User: Which surface of the bacterial DUF503 domain-containing protein does this nanobody cover?

Target: MIVAMACITLHLPENRSLKGKRSVLKSLIEKIRHRYNAAIAEVDDHDLWQQAKLGLALVSNDSQLLDAMITKIIRYIEDQHVAQVVDSQVELWHW

Starting nanobody: EVQLLESGGGEVQPGGSLRLSCAASGFDFRFAVMSWYRQAPGKQREWVSTIFPFGVTVYAESVKGRFTISRDNAKNTLYLQMSSLRAEDTAVYYCAKAKHDVLSGVDNEDSYDYWGQGTLVTVKP

This is the structural model for those sequences.
Amino acid sequence: MIVAMACITLHLPENRSLKGKRSVLKSLIEKIRHRYNAAIAEVDDHDLWQQAKLGLALVSNDSQLLDAMITKIIRYIEDQHVAQVVDSQVELWHW
Amino acid sequence: EVQLLESGGGEVQPGGSLRLSCAASGFDFRFAVMSWYRQAPGKQREWVSTIFPFGVTVYAESVKGRFTISRDNAKNTLYLQMSSLRAEDTAVYYCAKAKHDVLSGVDNEDSYDYWGQGTLVTVKP
């Protein structure tokens, strides 16, 4: 069993309020959960207007699939044109 | 325009080592699935190794333990470290970039949309 864990740092250059950030992130998180069946949540930087950290976890027995799925999720985030991915830290844990 | 340029080929004796490089441009290398293929004279092109964006690697059985694929995203460069070289490793080695949606089938040439011109590796008898 392999667990992929990712911490994705987002920049939201057009956002001007915490309420606006929460709205964008809630919509984005729900779309990712639905489309990829991923465990995802905001995990840090809650007080920042233009930055967010999303925690992501996926489980499989196929490490190639896990790498590819994280890649697809990151590209999906950028394709929504509401945030820019500025950092991604990915670890695969064999359990 | 996507460009892939291999280098580092040459002649080596059996048991020797070489490091191949592939300089990439014209696309976001950070998120590309990248592969090495090779083609010996008179044979079909065969898959050697693949590296995924976050460092997952996979190898053809014939090269496991002898070859190491790696990437340097800061330099937009793919590498193949070859060691314990054998005569059957003699081939032209190609760098390949996978299509945008590749999830599996990395050993299938149809998964790749851009190829370099190749670099020749000759292992002397």

Reply: It covers a helical face running from target Ser63 to Glu78, plus neighbouring strand residues such as Val90. Numbering is sequential along each chain, not by an antibody scheme. All structures and binding outcomes here are computed, not measured. Each step is compared with the parent, the best design so far.

User: How does L103F compare with the starting design?

Reply: It probably outperforms it. In CDR3, Leu103 only grazes target Ala68 and Lys72, whereas phenylalanine rests against both and Thr71. The broad ring seems to cover this stretch of helix better. Binder Asp101 also gains a salt bridge to target Arg75. This variant becomes the parent.

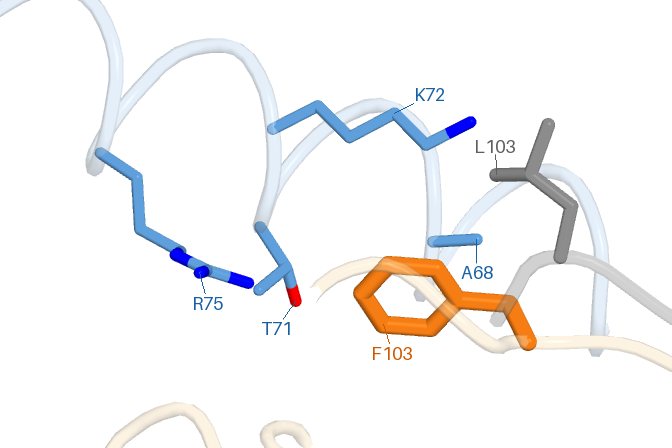
L103F, with the old side chain gray, the new one orange, and target Ala68, Thr71, Lys72 and Arg75 blue. Here and below, any dashes link polar atoms that lie close in one sampled model; a bond that most other predictions lack is treated as absent in the text.

User: Is binding lost with R30K/F103L?

Reply: Predicted binding declines, so the parent stays. Arg30 in CDR1 pairs with target Glu78, but the shorter lysine finds no steady partner. Leu103 touches target Leu65 and Lys72, giving up Ala68 and Thr71, and binder Asp101 switches from target Arg75 to Lys72. Either change could be responsible.

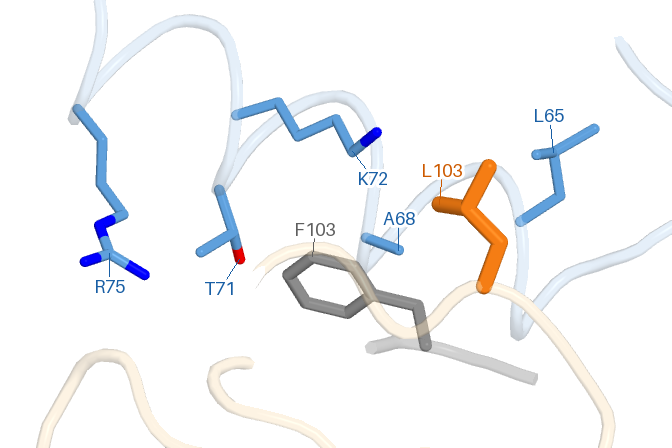
F103L beside target Leu65, Ala68, Thr71 and Lys72.

User: Does H100Q improve the fit to the target?

Reply: No, modelled binding is about unchanged. At this CDR3 position, both histidine and glutamine lie against target Arg75 and hydrogen-bond to it, apparently doing the same job. The parent keeps histidine.

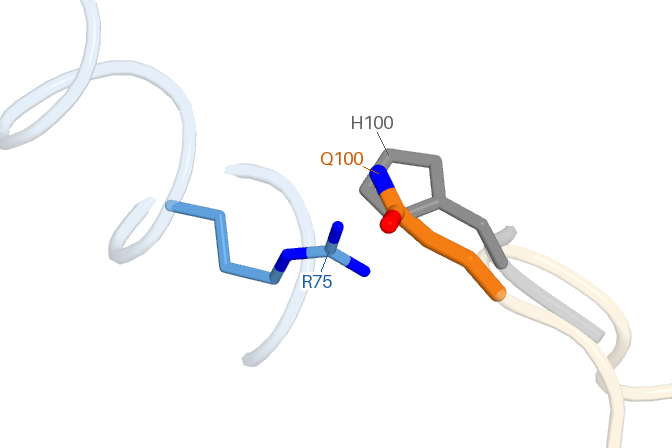
H100Q beside target Arg75.

User: Does binding get worse or better with P53Y?

Reply: Far worse, the prediction says, and the change is dropped. Pro53 in CDR2 sits against target Thr71. The tyrosine variant cannot be placed reliably, so contacts offer no explanation, though losing proline's compact, rigid ring may disturb the loop.

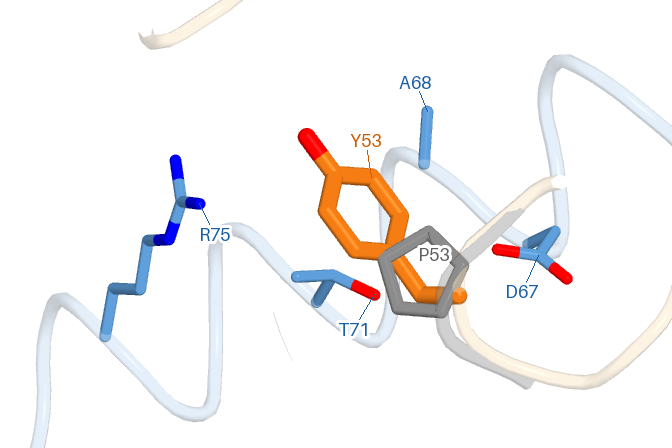
P53Y near target Asp67, Ala68 and Thr71.

User: Is A32L worse at binding than the parent?

Reply: No, it is predicted to be better, and it carries forward. Neither alanine nor leucine at this CDR1 position touches the target consistently, so contacts do not explain the gain.

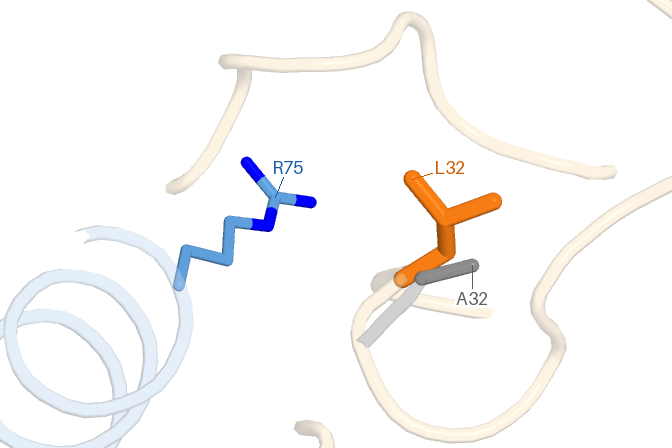
A32L with target Arg75.

User: How does F52Y compare with the parent?

Reply: It probably matches it, and is not kept. Both rings at this CDR2 position lie against target Gln64 and Asp67. Tyrosine adds a hydrogen bond to Gln64, and binder Phe103 reaches target Arg75, without evident benefit.

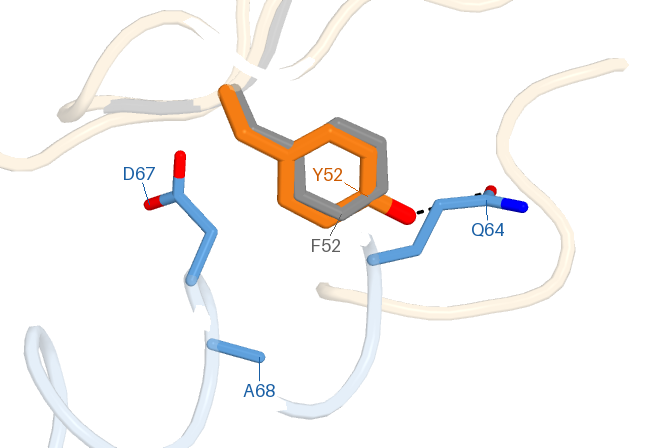
F52Y beside target Gln64 and Asp67.

User: Is binding lost with F31L/H100Q?

Reply: No, predicted binding improves, and both changes enter the parent. Leu31 in CDR1 keeps phenylalanine's packing against target Thr71, Ile74 and Arg75, though a backbone hydrogen bond to Arg75 goes. Gln100 leans on target Arg75 as histidine does. H100Q alone is neutral in an earlier parent, which points toward F31L or the combination, but the contacts show no clear reason.

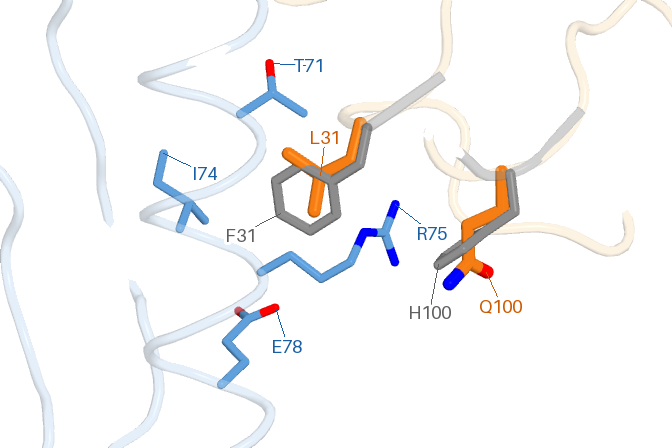
F31L/H100Q beside target Thr71, Ile74 and Arg75.

User: Does F103M improve complementarity?

Reply: No, computed binding worsens, so Phe103 stays. Methionine holds target Ala68 but loses Thr71 and Lys72, while binder Leu31 gains a backbone hydrogen bond to target Arg75. Like leucine, this flexible chain seems a poor substitute for a flat ring.

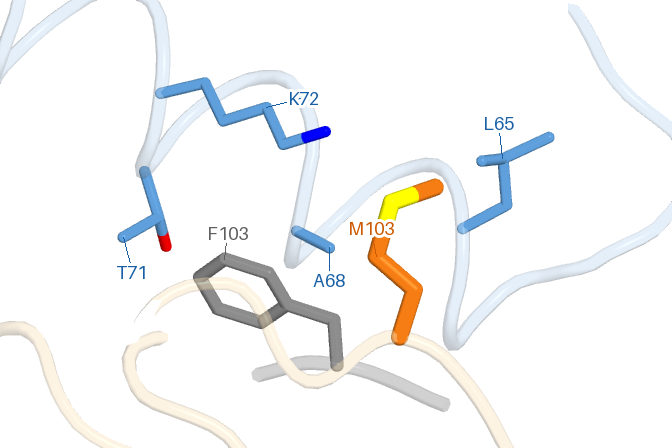
F103M near target Ala68, Thr71 and Lys72.

User: Is binding worse or better with R30H/V56K?

Reply: Much worse, most likely, and neither change is kept. In the parent, Arg30 pairs with target Glu78, while Val56 in CDR2 nestles against target Ser63, Gln64 and Asp67, its backbone bonding to Asp67. The variant has no dependable pose, so its contacts are unknown and neither change can be singled out.

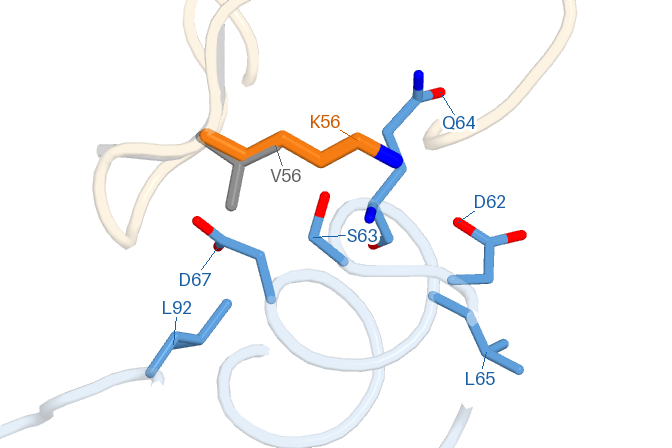
V56K, laid onto the parent's pose, near target Ser63, Gln64 and Asp67.

User: Is R30S/V58H a poorer binder than the parent?

Reply: Yes, it is expected to be poorer, and the parent stands. Ser30 loses the salt bridge to target Glu78. In CDR2, His58 replaces valine's packing against target Gln64 with a hydrogen bond, and the backbone of binder Phe103 also bonds to that glutamine. Either loss could matter.

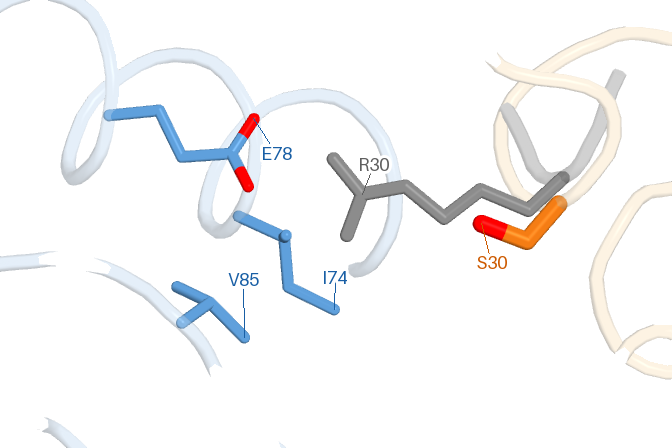
R30S near target Ile74, Glu78 and Val85.

User: Does P53S improve the fit?

Reply: No, predicted binding worsens sharply, so proline stays. Serine still touches target Thr71 and adds hydrogen bonds to it and, through the backbone, to Asp67. However, binder Phe103 leaves target Thr71, and binder Asp101 trades target Arg75 for Lys72. With both small and large replacements faring badly, proline's restraint on the loop is plausibly what counts.

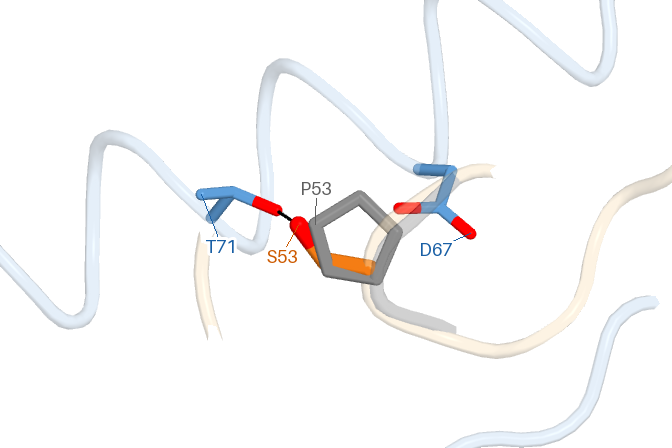
P53S beside target Asp67 and Thr71.

User: Which way does binding go with R30H/G55E?

Reply: Far down, most likely, and the pair is set aside. His30 loses the pairing with target Glu78. In CDR2, Gly55 makes a backbone hydrogen bond to target Asp67, which Glu55 hardly reaches. Glutamate may strain the turn or repel that aspartate, but its effect is not isolated.

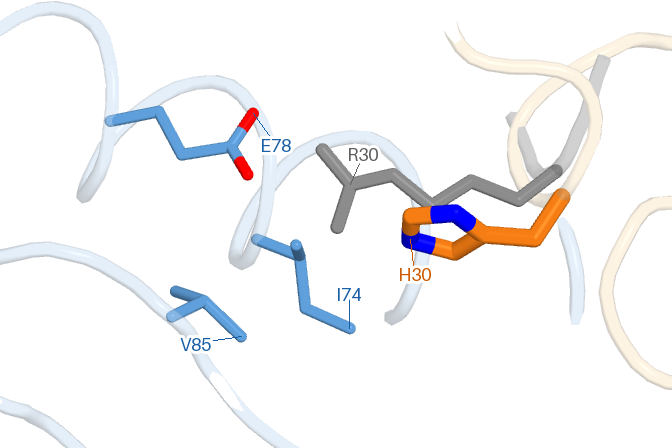
R30H near target Ile74, Glu78 and Val85.

User: Is V58Q worse at binding than the parent?

Reply: Yes, worse in the prediction, so valine remains. Like histidine, Gln58 swaps packing against target Gln64 for a hydrogen bond, and binder Phe103 again bonds there through its backbone. Such bonds may barely repay the cost of stripping water from polar groups.

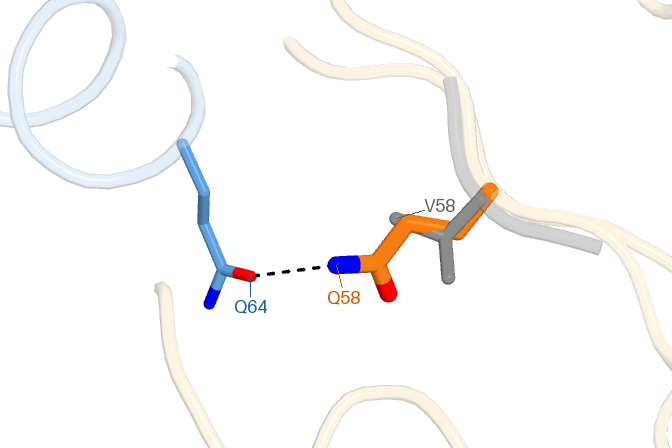
V58Q beside target Gln64.

User: How does V56L compare with the parent?

Reply: It probably underperforms by a wide margin, and is dropped. Leu56 still touches target Ser63 and Gln64 but loses both packing and the backbone bond with Asp67. Binder Phe52 and Gly55 also let go of that aspartate, and Pro53 leaves target Thr71, although Arg30 gains a bond to the backbone of target Val85. The longer side chain seems to lever CDR2 off the helix.

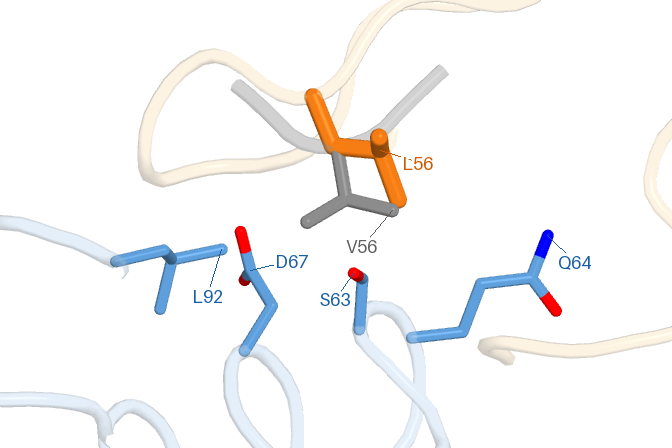
V56L near target Ser63, Gln64 and Asp67.

User: Is binding lost with F54V?

Reply: Modelled binding falls steeply, so the parent is unchanged. Phe54 in CDR2 spans target Asp67, Ile70, Thr71, Ile74 and Val90. Valine keeps the backbone bond to Asp67 and some packing but misses Thr71 and Ile74, probably underfilling this largely hydrophobic patch between helix and strand.

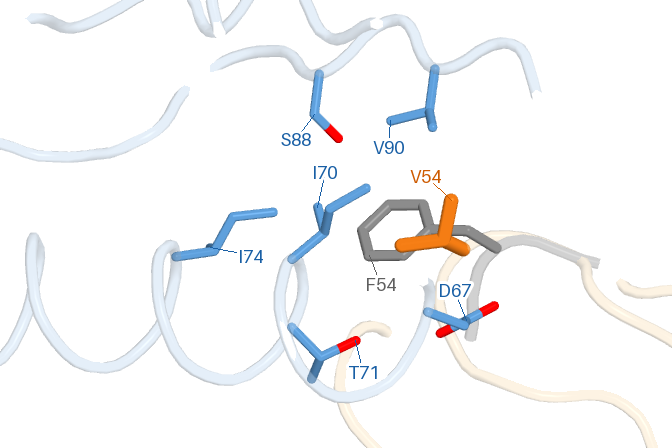
F54V among target Ile70, Thr71, Ile74 and Val90.

User: Does D101Q improve complementarity?

Reply: No, binding is predicted to weaken, and Asp101 stays in CDR3. Its salt bridge with target Arg75 gives way to glancing contact with Lys72 and Arg75. A negative charge appears to suit this basic patch better than a neutral amide.

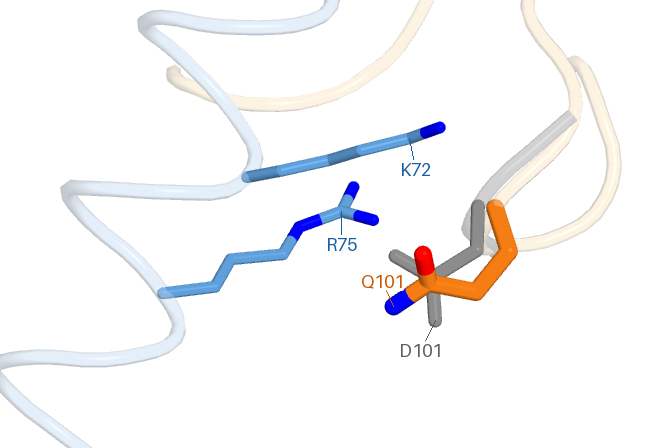
D101Q near target Lys72 and Arg75.

User: Does binding get worse or better with F52W?

Reply: Most likely neither, so Phe52 is retained. Tryptophan covers the same target Gln64 and Asp67. Binder Val58 loses touch with target Gln64, while Leu31 gains a backbone bond to target Arg75. Any of the aromatic rings tried seems to serve here.

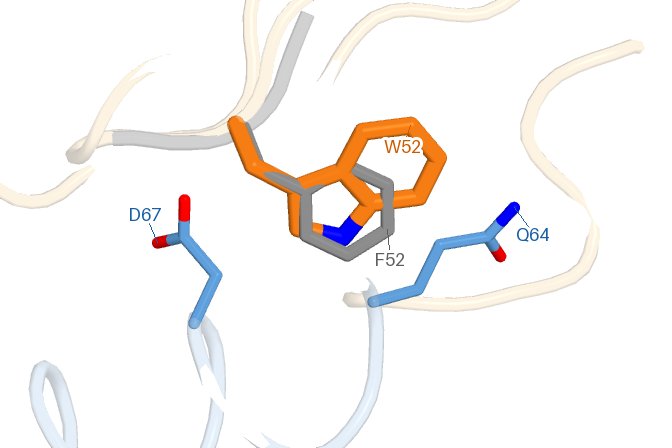
F52W beside target Gln64 and Asp67.

User: Is Q100Y worse at binding than the parent?

Reply: No, they are comparable in the prediction, and Gln100 stays. Tyrosine keeps the packing against target Arg75 and adds a backbone hydrogen bond. Binder Leu31 and Phe103 also gain contacts with that arginine, perhaps offsetting the loss of its salt bridge to binder Asp101.

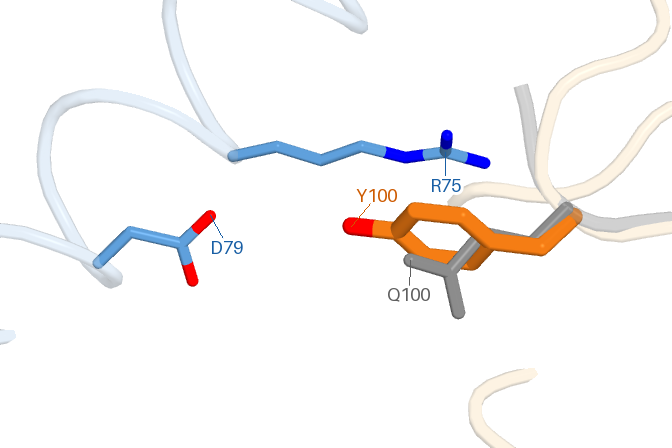
Q100Y near target Arg75 and Asp79.

User: Which design ranks best overall?

Reply: The one carrying F31L/A32L/H100Q/L103F: EVQLLESGGGEVQPGGSLRLSCAASGFDFRLLVMSWYRQAPGKQREWVSTIFPFGVTVYAESVKGRFTISRDNAKNTLYLQMSSLRAEDTAVYYCAKAKQDVFSGVDNEDSYDYWGQGTLVTVKP

Its predicted binding is far better than the starting design's, with moderate confidence in the modelled interface.

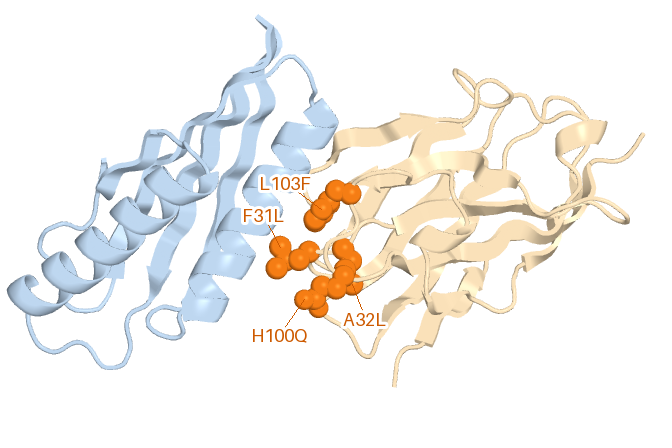
The final complex, with the target pale blue, the binder pale orange and side chains that differ from the start as orange spheres.

User: What does this target want from a binder?

Reply: The predictions favor a closely seated CDR2: rigid Pro53, a large hydrophobic ring at 54, compact valines at 56 and 58, and backbone bonds from Phe54, Gly55 and Val56 to target Asp67. In CDR3, they favor phenylalanine at 103 across the helix and an acid at 101 facing target Arg75. In CDR1, they favor leucines at 31 and 32, and probably Arg30 opposite target Glu78, although positions 30 and 31 are never changed alone.

Binder position 52 tolerates other aromatics, and 100 accepts histidine, glutamine or tyrosine. The changes to avoid are replacing Pro53, shrinking 54, lengthening 56, removing the ring at 103 and trading packing at 58 for a hydrogen bond.